# Antibody Fv variants against Yarrowia arsenate reductase

The target was arsenate reductase (glutathione/glutaredoxin) from Yarrowia: MMTTAISPTTLRTWMDGAKRVCVVDVRDDDYNQGGHIRGAVNFPSANFTKSFEDLVETSASAEAVVFHCQFSQVRGPQCARYYESKIKALDSFKGQEVCVLSGGFNSWYDEFACTKYIER

The starting Fv, with VH and VL each numbered sequentially: VH: QVQLQQSGAELARPGASVKLSCKASGYTFTDYIINWVKQRTGQGLEWIGEIIISMDFAYYNEKFKGKATLTADKSSSTAYMQLSSLTSEDSAVYFCTRVLLDTKRNTYTLEYWGQGTLVTVSA VL: QAVVTQESALTTSPGETVTLTCRSSTGAVTIRHMPNWVQEKPDHLFTGLIGGTSTRVPGVPARFSGSLIGDKAALTITGAQTEDEAIYFCALVYDAEFVFGGGTKLTVL

In silico complex, binder last:
């Protein structure tokens, strides 16, 4: 089990379907500049390890958890890796997909600006 | 220029501890993960574990839990591995390597390697 | 536990194409194993070549290519050169941990 990247199109498809998806926006002071992905929860990367238990509760029913930051180059992938390593010991999370949104919020905005897939 | 400069050879007695260092330069230290790898003479490579520098979080191969402790000092861009309760089985060359998580290509790549640190444990 | 198997030795000549393989004891090697290829030259000089099956590390010569062939990961050297004489390790990911093969000693004569 290793963290995988997914495209904005794939995430949109999951959000429109029956898949239970938890989108985790790990942006810090840059959170919500330009909006955020519809229904995303914010767990800032600067305090991610301290917020982990709250995230576990929030993501417990999800079939997939999708991490992202602004560009998904550093913060998103690292938070996803930490989460994946920590849930490995949790039986109730067996089979949960841990993903990174390729290109982060920047790529999401490029594709879905002015649509219902962005909230303010 | 990405470089991982490792500390010099260690000679230790059984039961002792040693702390190896891996100084990074040429890139933003906190943007990457550091892995540690063991190479015994005449035997292949073993993955010891990783440290996510930005989160000060280490994850270990089960075989090395209790043996290895991974830490880092962000201010000096240096990763450390402490080996405790040394035995002759710990005699090996130890490497640090920088890992790239490339989300565009969905890859986890052992890119750049340090030159290795020889640890010799003798009675 | 998973065992990663490589040819122990191969011999080629300058200008020839040679392919090294990497097999998993658990079944077919896939992109989710994130195959890595690493070169070891004398004095413990390790260089990453390939990650994620086929992605070259920046600066690695184009003659090195990675792929999946059948059930194995493969490293192909197209137009081998004398400086390519080295030991080549593959590494596969299982449960977020790397497992290394035993290494292939490539001789270029």
């Amino acid at each position: 089990m290793m963290t995988t990247a997914i495209s904005p199109t794939t995430l949109r498809t999951w959000m429109d379907g029956a898949k239970r998806v938890c989108v985790v926006d790990v942006r810090d002071d840059d959170y919500n500049q330009g909006g955020h992905i519809r229904g995303a929860v914010n767990f800032p990367s600067a305090n991610f390890t301290k917020s982990f238990e709250d995230l576990v509760e929030t993501s417990a029913s999800a079939e997939a958890v999708v991490f992202h930051c602004q560009f998904s180059q550093v913060r998103g992938p690292q938070c996803a890796r930490y989460y994946e390593s920590k849930i490995k010991a949790l039986d109730s999370f067996k089979g949960q997909e841990v993903c990174v949104l390729s290109g982060g919020f920047n790529s999401w905005y490029d594709e879905f600006a002015c649509t219902k897939y962005i909230e303010r | 220029q990405v470089q991982l400069q490792q500390s010099g050879a260690e000679l230790a007695r059984p039961g002792a501890s040693v702390k190896l260092s891996c100084k990074a330069s040429g890139y933003t230290f906190t943007d990457y993960i550091i892995n540690w790898v063991k190479q015994r003479t005449g035997q292949g490579l073993e993955w010891i574990g990783e440290i996510i520098i930005s989160m000060d979080f280490a994850y270990y191969n089960e075989k090395f839990k209790g043996k290895a402790t991974l830490t880092a000092d962000k201010s000096s861009s240096t990763a450390y591995m402490q080996l405790s309760s040394l035995t002759s089985e710990d005699s090996a060359v130890y490497f640090c390597t920088r890992v790239l998580l490339d989300t565009k290509r969905n890859t986890y790549t052992l890119e750049y390697w340090g030159q290795g640190t020889l640890v010799t444990v003798s009675a | 536990q998973a065992v990663v198997t490589q040819e122990s030795a191969l011999t080629t000549s300058p200008g020839e194409t040679v392919t090294l393989t990497c097999r998993s004891s658990t079944g077919a090697v896939t992109i989710r194993h994130m195959p890595n290829w690493v070169q070891e030259k004398p004095d413990h000089l390790f260089t990453g070549l390939i990650g994620g099956t086929s992605t070259r590390v920046p600066g690695v010569p184009a003659r090195f290519s990675g792929s999946l062939i059948g059930d194995k990961a493969a490293l192909t050297i197209t137009g081998a050169q004398t400086e390519d004489e080295a030991i080549y390790f593959c590494a596969l990911v299982y449960d977020a941990e790397f497992v290394f093969g035993g290494g292939t000693k490539l001789t270029v004569l």

All structures and binding effects described here were predicted by computation, and none was measured.

## The VH loops

The first variant, VH E50Y, replaced a CDR-H2 glutamate that formed a salt bridge with the target's Arg81. It was predicted to bind more weakly than the starting design, which remained the parent. Tyr50 hydrogen-bonded to Arg81 and lay against target Gln78, and the Fv adopted a different pose. A bulky neutral ring was probably a poor substitute for the charge pair.

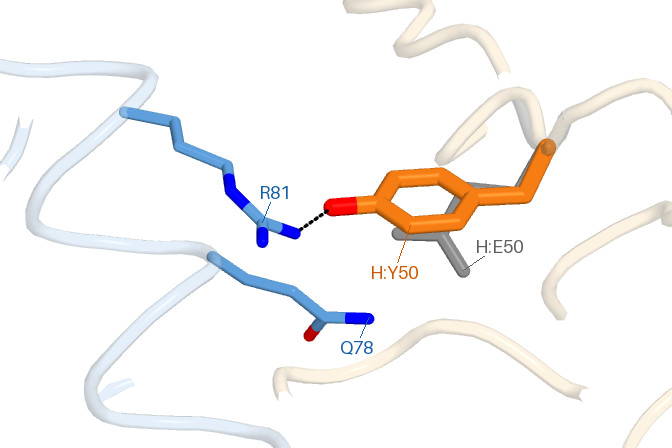
VH E50Y near target Gln78 and Arg81, with the old binder laid onto the new pose, the old side chain gray, the new one orange and target residues blue. Only one of the repeated predictions is pictured each time, with dashes for its possible hydrogen bonds; the text follows the consensus of the predictions, so the two can differ.

VH D31G removed a CDR-H1 side chain that rested on target Val74, at a position whose backbone hydrogen-bonded to target Gln78. The replacement was predicted to be harmful and was dropped. Glycine kept the backbone bond but lost Val74. The cost may have come from that contact, the missing charge or a more flexible loop.

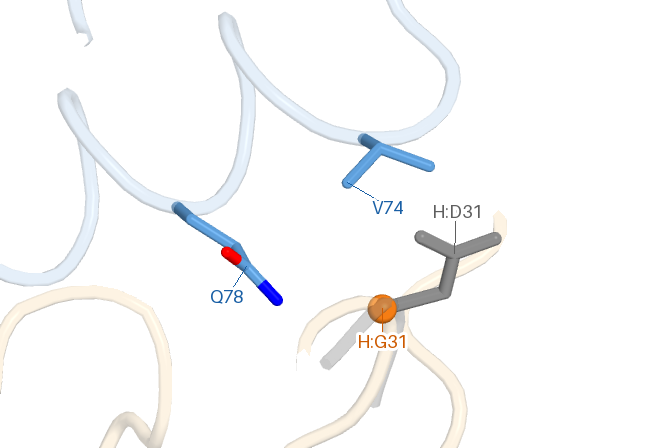
VH D31G beside target Val74 and Gln78.

In CDR-H3, VH L101F changed a leucine that sat against target Pro77. This variant was a better predicted binder and became the parent. Phe101 kept Pro77 and also reached the target's Thr3 and Thr4. Elsewhere, the VH Thr103 backbone gained a hydrogen bond to target Ser102, while VL Met34 lost contact with target Met2. The ring likely helped by spanning the surface between the proline and the target's N-terminal segment.

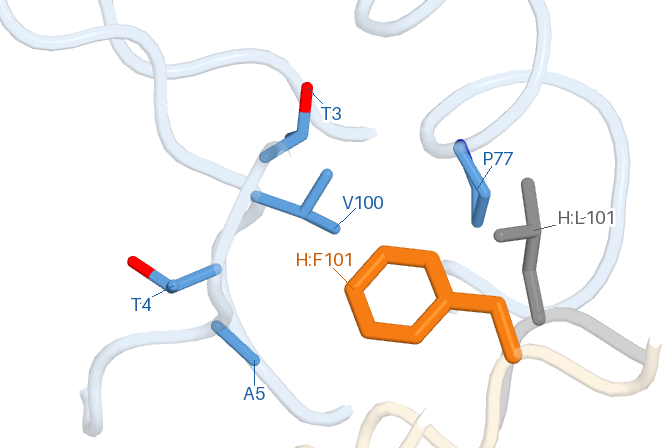
VH L101F among target Thr3, Thr4, Ala5, Pro77 and Val100.

## CDR-L3 and the base of CDR-H3

VL F98R replaced a phenylalanine that only grazed target Met2. It was predicted to be harmless but offered no gain, so the parent stayed. Arg98 found no lasting partner on the target. VL Met34 regained Met2, while the contacts acquired with VH L101F disappeared. Position 98 seemed peripheral, though the contacts did not explain why those losses were tolerated.

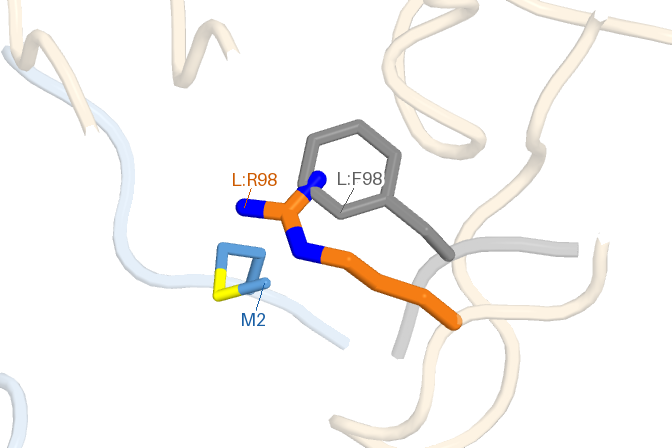
VL F98R near target Met2.

VH Y108L exchanged a tyrosine that touched the target's Met2, Thr3 and Arg81 and hydrogen-bonded to that arginine. The variant was inferior by the score and was set aside. Leu108 held only Met2, VH Phe101 lost target Thr4, and VL Met34 picked up Met2. Leucine may have fitted this site poorly, although the lost contacts were not necessarily the cause.

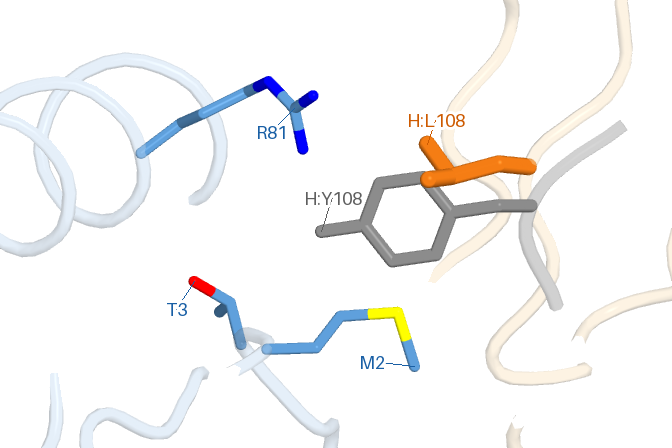
VH Y108L with target Met2, Thr3 and Arg81.

VL D95I altered an aspartate that engaged target Lys88 through a salt bridge, close packing and a backbone hydrogen bond. This variant was predicted to bind far more weakly and was discarded. Ile95 preserved the packing and the backbone bond, which pointed to the charge: a hydrophobic group now lay where a carboxylate had paired with the lysine.

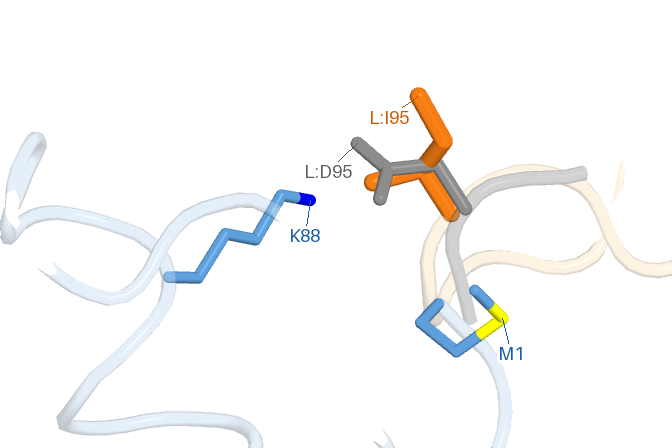
VL D95I with target Met1 and Lys88.

## CDR-H1 and CDR-H3

VH D31V returned to the aspartate that touched target Val74 and bonded through its backbone to target Gln78. The result was a poorer predicted binder, and Asp31 stayed. Valine kept both interactions, so the contacts did not explain the decline. Taken with the glycine variant, this suggested that the aspartate's charge or polarity mattered.

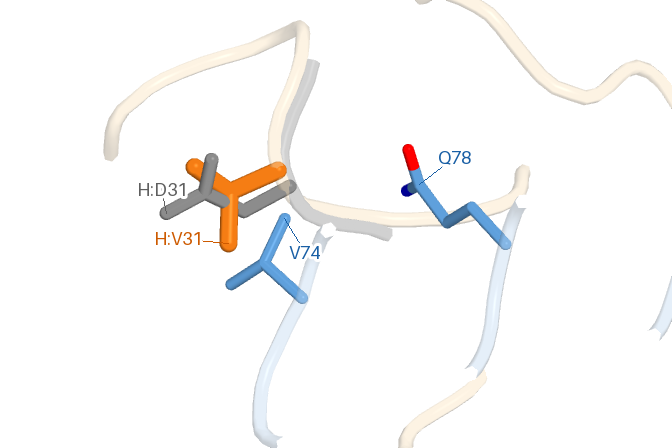
VH D31V beside target Val74 and Gln78.

VH T103N replaced a threonine that hydrogen-bonded to the backbone of target Ser72 and, through its own backbone, to target Ser102. The replacement was predicted to be damaging and was not kept. Asn103 retained those bonds and added one to the backbone of target Phe71, but VH Phe101 came away from target Thr3 and Thr4. Accommodating the amide may have disturbed packing elsewhere in the loop.

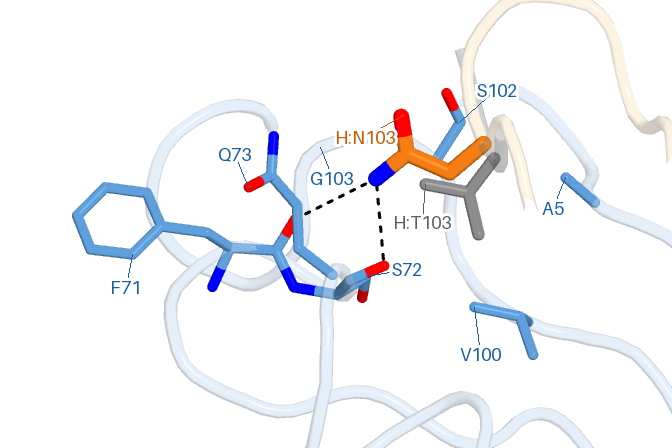
VH T103N with target residues including Phe71, Ser72 and Ser102.

With VH Y108I, the tyrosine contacting target Met2, Thr3 and Arg81 gave way to a β-branched side chain. This was predicted to be tolerated, about level with the parent, which was retained. Ile108 touched only Met2, while VH Phe101 lost target Thr4 and VL Arg32 lost target Met1. Isoleucine and leucine thus made the same direct contact with different outcomes. Side-chain shape may have separated them, and the tyrosine's bond to Arg81 appeared dispensable.

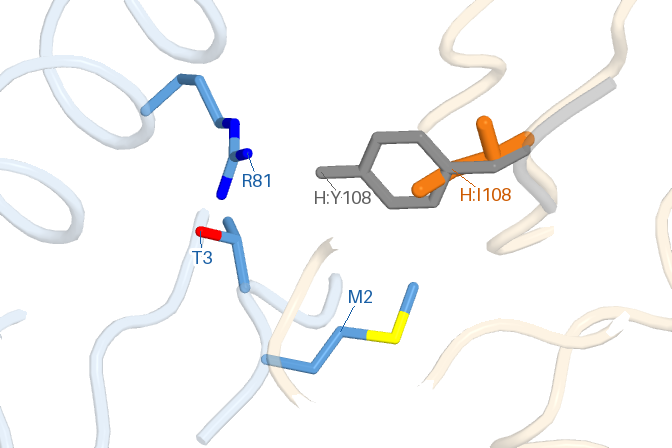
VH Y108I with target Met2, Thr3 and Arg81.

VH N106L changed an asparagine that lay against target Thr4 and Ala5 and hydrogen-bonded to the Ala5 backbone. Predicted binding was weaker, so the parent stood. Leu106 touched both residues and target Val100 but could not make the hydrogen bond. VH Phe101 also lost target Thr3 and Thr4, and VL Arg32 lost target Met1. The backbone of this target strand probably favored a polar partner.

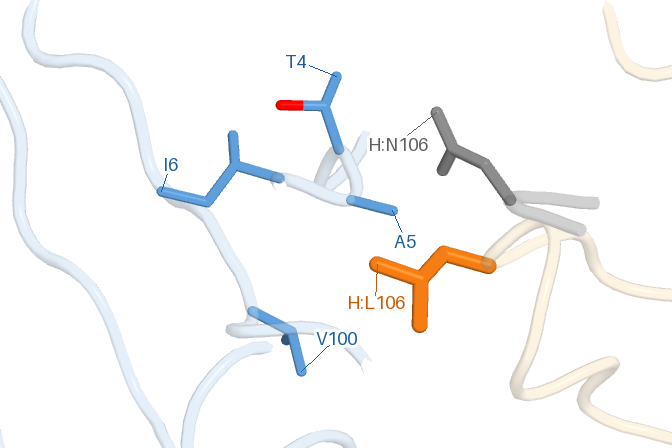
VH N106L near target Thr4, Ala5, Ile6 and Val100.

VH F101S put a small polar residue in place of the ring that covered target Thr3, Thr4 and Pro77. It gave a far poorer predicted binder and was rejected. Ser101 merely brushed target Val74, and the pose changed. Hydrophobic bulk here likely helped to seat the whole Fv.

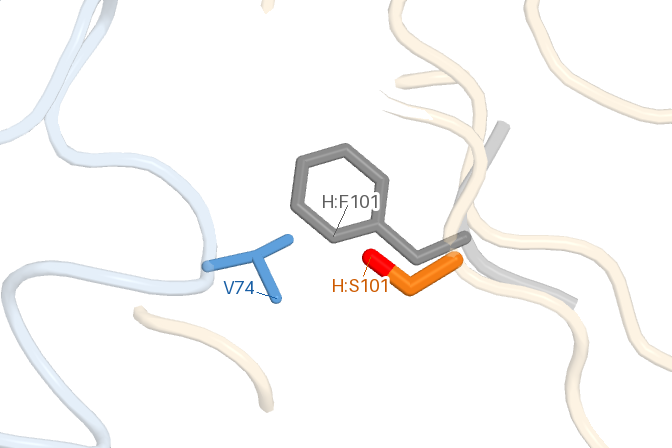
VH F101S near target Val74, with the old binder laid onto the new pose.

VH N106M placed a flexible side chain where asparagine met target Thr4 and bonded to the Ala5 backbone. By the score it was inferior, and Asn106 remained. Met106 spread over the target's Thr3, Thr4, Ala5, Pro77 and Val100, and VL Met34 regained target Met2. However, the Ala5 bond was gone, VH Phe101 lost Thr4, and VH Thr103 lost its bond to target Ser102. As with leucine, wider nonpolar contact apparently did not make up for the amide.

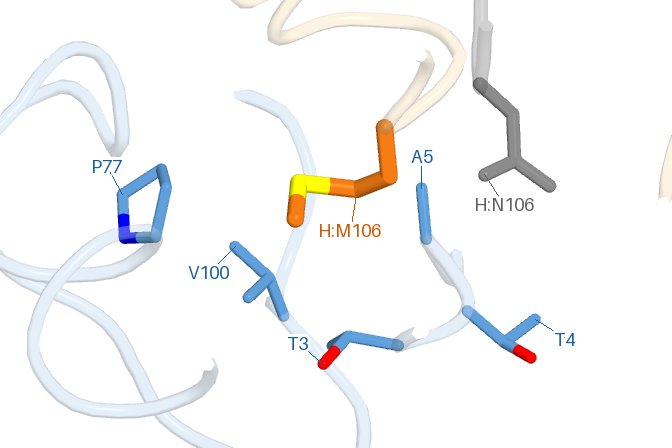
VH N106M among target Thr3, Thr4, Ala5, Pro77 and Val100.

## The VL loops and the target's N-terminal segment

In CDR-L3, VL A96G trimmed an alanine that made only glancing contact with the target's Met1, Met2, Arg81, Glu84 and Lys88. The replacement was predicted to be advantageous and was carried forward. The Gly96 backbone hydrogen-bonded to Arg81, as alanine's had in the starting design, while VL Arg32 lost Met1. Removing the methyl group probably gave the loop room or freedom to recover that bond.

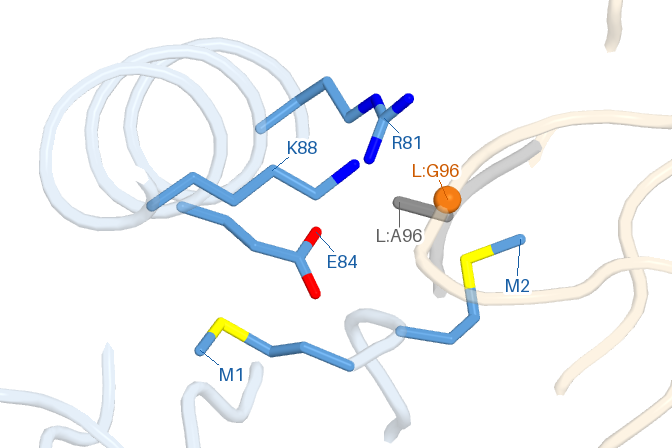
VL A96G with target Met1, Met2, Arg81, Glu84 and Lys88.

In CDR-L1, VL M34Y replaced a methionine that by then only skimmed target Thr4. The variant was predicted to bind more tightly and became the parent. Tyr34 settled against target Met2, which Met34 had touched in only some designs. A rigid aromatic ring likely offered that methionine a steadier surface.

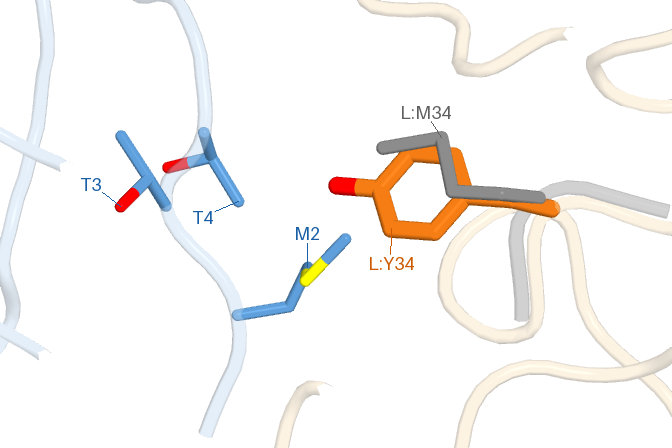
VL M34Y beside target Met2, Thr3 and Thr4.

VL R32N shortened an arginine that leaned on target Thr4. Predicted binding was essentially unchanged, and the parent was kept. Asn32 made no persistent contact with the target, suggesting that the arginine contributed little.

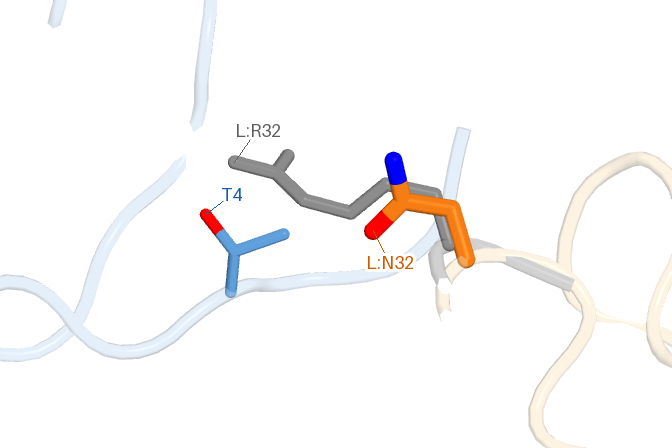
VL R32N near target Thr4.

VH F101W enlarged the ring that now lay across target Thr3, Thr4, Ala5 and Pro77. It was predicted to be harmful, so Phe101 stayed. Trp101 kept Thr3 and Pro77 and reached target Val100, but gave up Thr4 and Ala5. Alongside leucine and serine, this suggested a site that suited a phenyl ring better than smaller or larger groups.

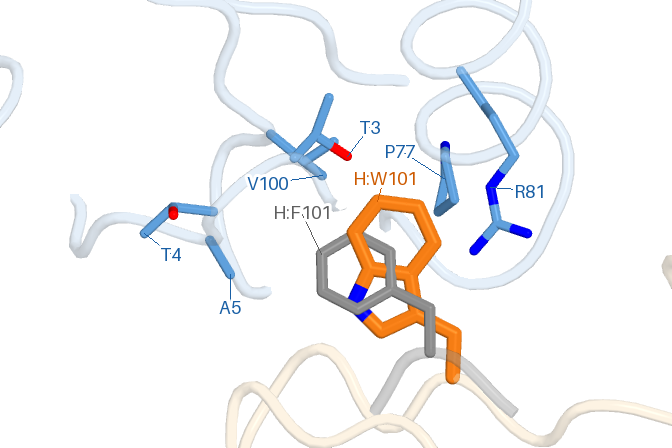
VH F101W among target Thr3, Thr4, Ala5, Pro77, Arg81 and Val100.

VL R32Y substituted an aromatic ring for the arginine beside target Thr4. The replacement was predicted to be neutral and was not adopted. Tyr32 kept the Thr4 contact. Since arginine, asparagine and tyrosine fared alike, neither charge nor packing seemed important here.

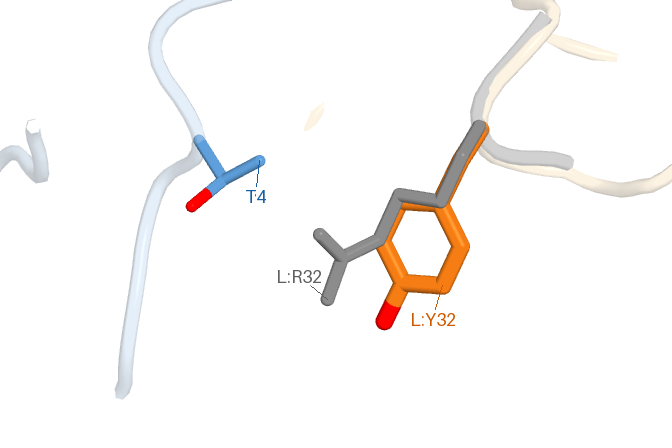
VL R32Y near target Thr4.

## The whole interface

The best design carried VH L101F and VL A96G+M34Y. It was a far better predicted binder than the starting Fv, and its interface was modelled with confidence.

Its sequence: VH: QVQLQQSGAELARPGASVKLSCKASGYTFTDYIINWVKQRTGQGLEWIGEIIISMDFAYYNEKFKGKATLTADKSSSTAYMQLSSLTSEDSAVYFCTRVLFDTKRNTYTLEYWGQGTLVTVSA VL: QAVVTQESALTTSPGETVTLTCRSSTGAVTIRHYPNWVQEKPDHLFTGLIGGTSTRVPGVPARFSGSLIGDKAALTITGAQTEDEAIYFCALVYDGEFVFGGGTKLTVL

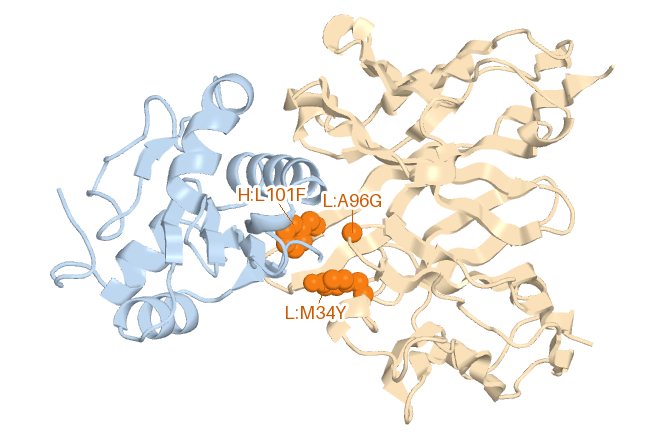
The final complex, with the target pale blue, the binder pale orange and the side chains that differ from the start as orange spheres.

On the target's helical surface, the predictions favored an acid at VH 50 opposite Arg81, and glycine at VL 96, whose backbone reached the same arginine. They also favored aspartate at VH 31 and, strongly, at VL 95, although in the best design VL Asp95 hydrogen-bonded to target Met1 and Lys88 without the earlier salt bridge. VH Ile52, Ser54, Met55, Phe57 and Tyr59 covered the target face from Gln78 to Lys88, but were never varied.

Around the target's N-terminal segment, the predictions favored phenylalanine at VH 101, tyrosine at VL 34 against target Met2, and asparagine at VH 106 to bond with the target backbone, as threonine did nearby at VH 103. VH 108 accepted tyrosine or isoleucine, while VL 32 and VL 98 tolerated the replacements tried. The predictions argued against removing the acids tested, putting serine or tryptophan at VH 101, asparagine at VH 103 or leucine at VH 108, and trading the hydrogen bond of VH Asn106 for more nonpolar contact.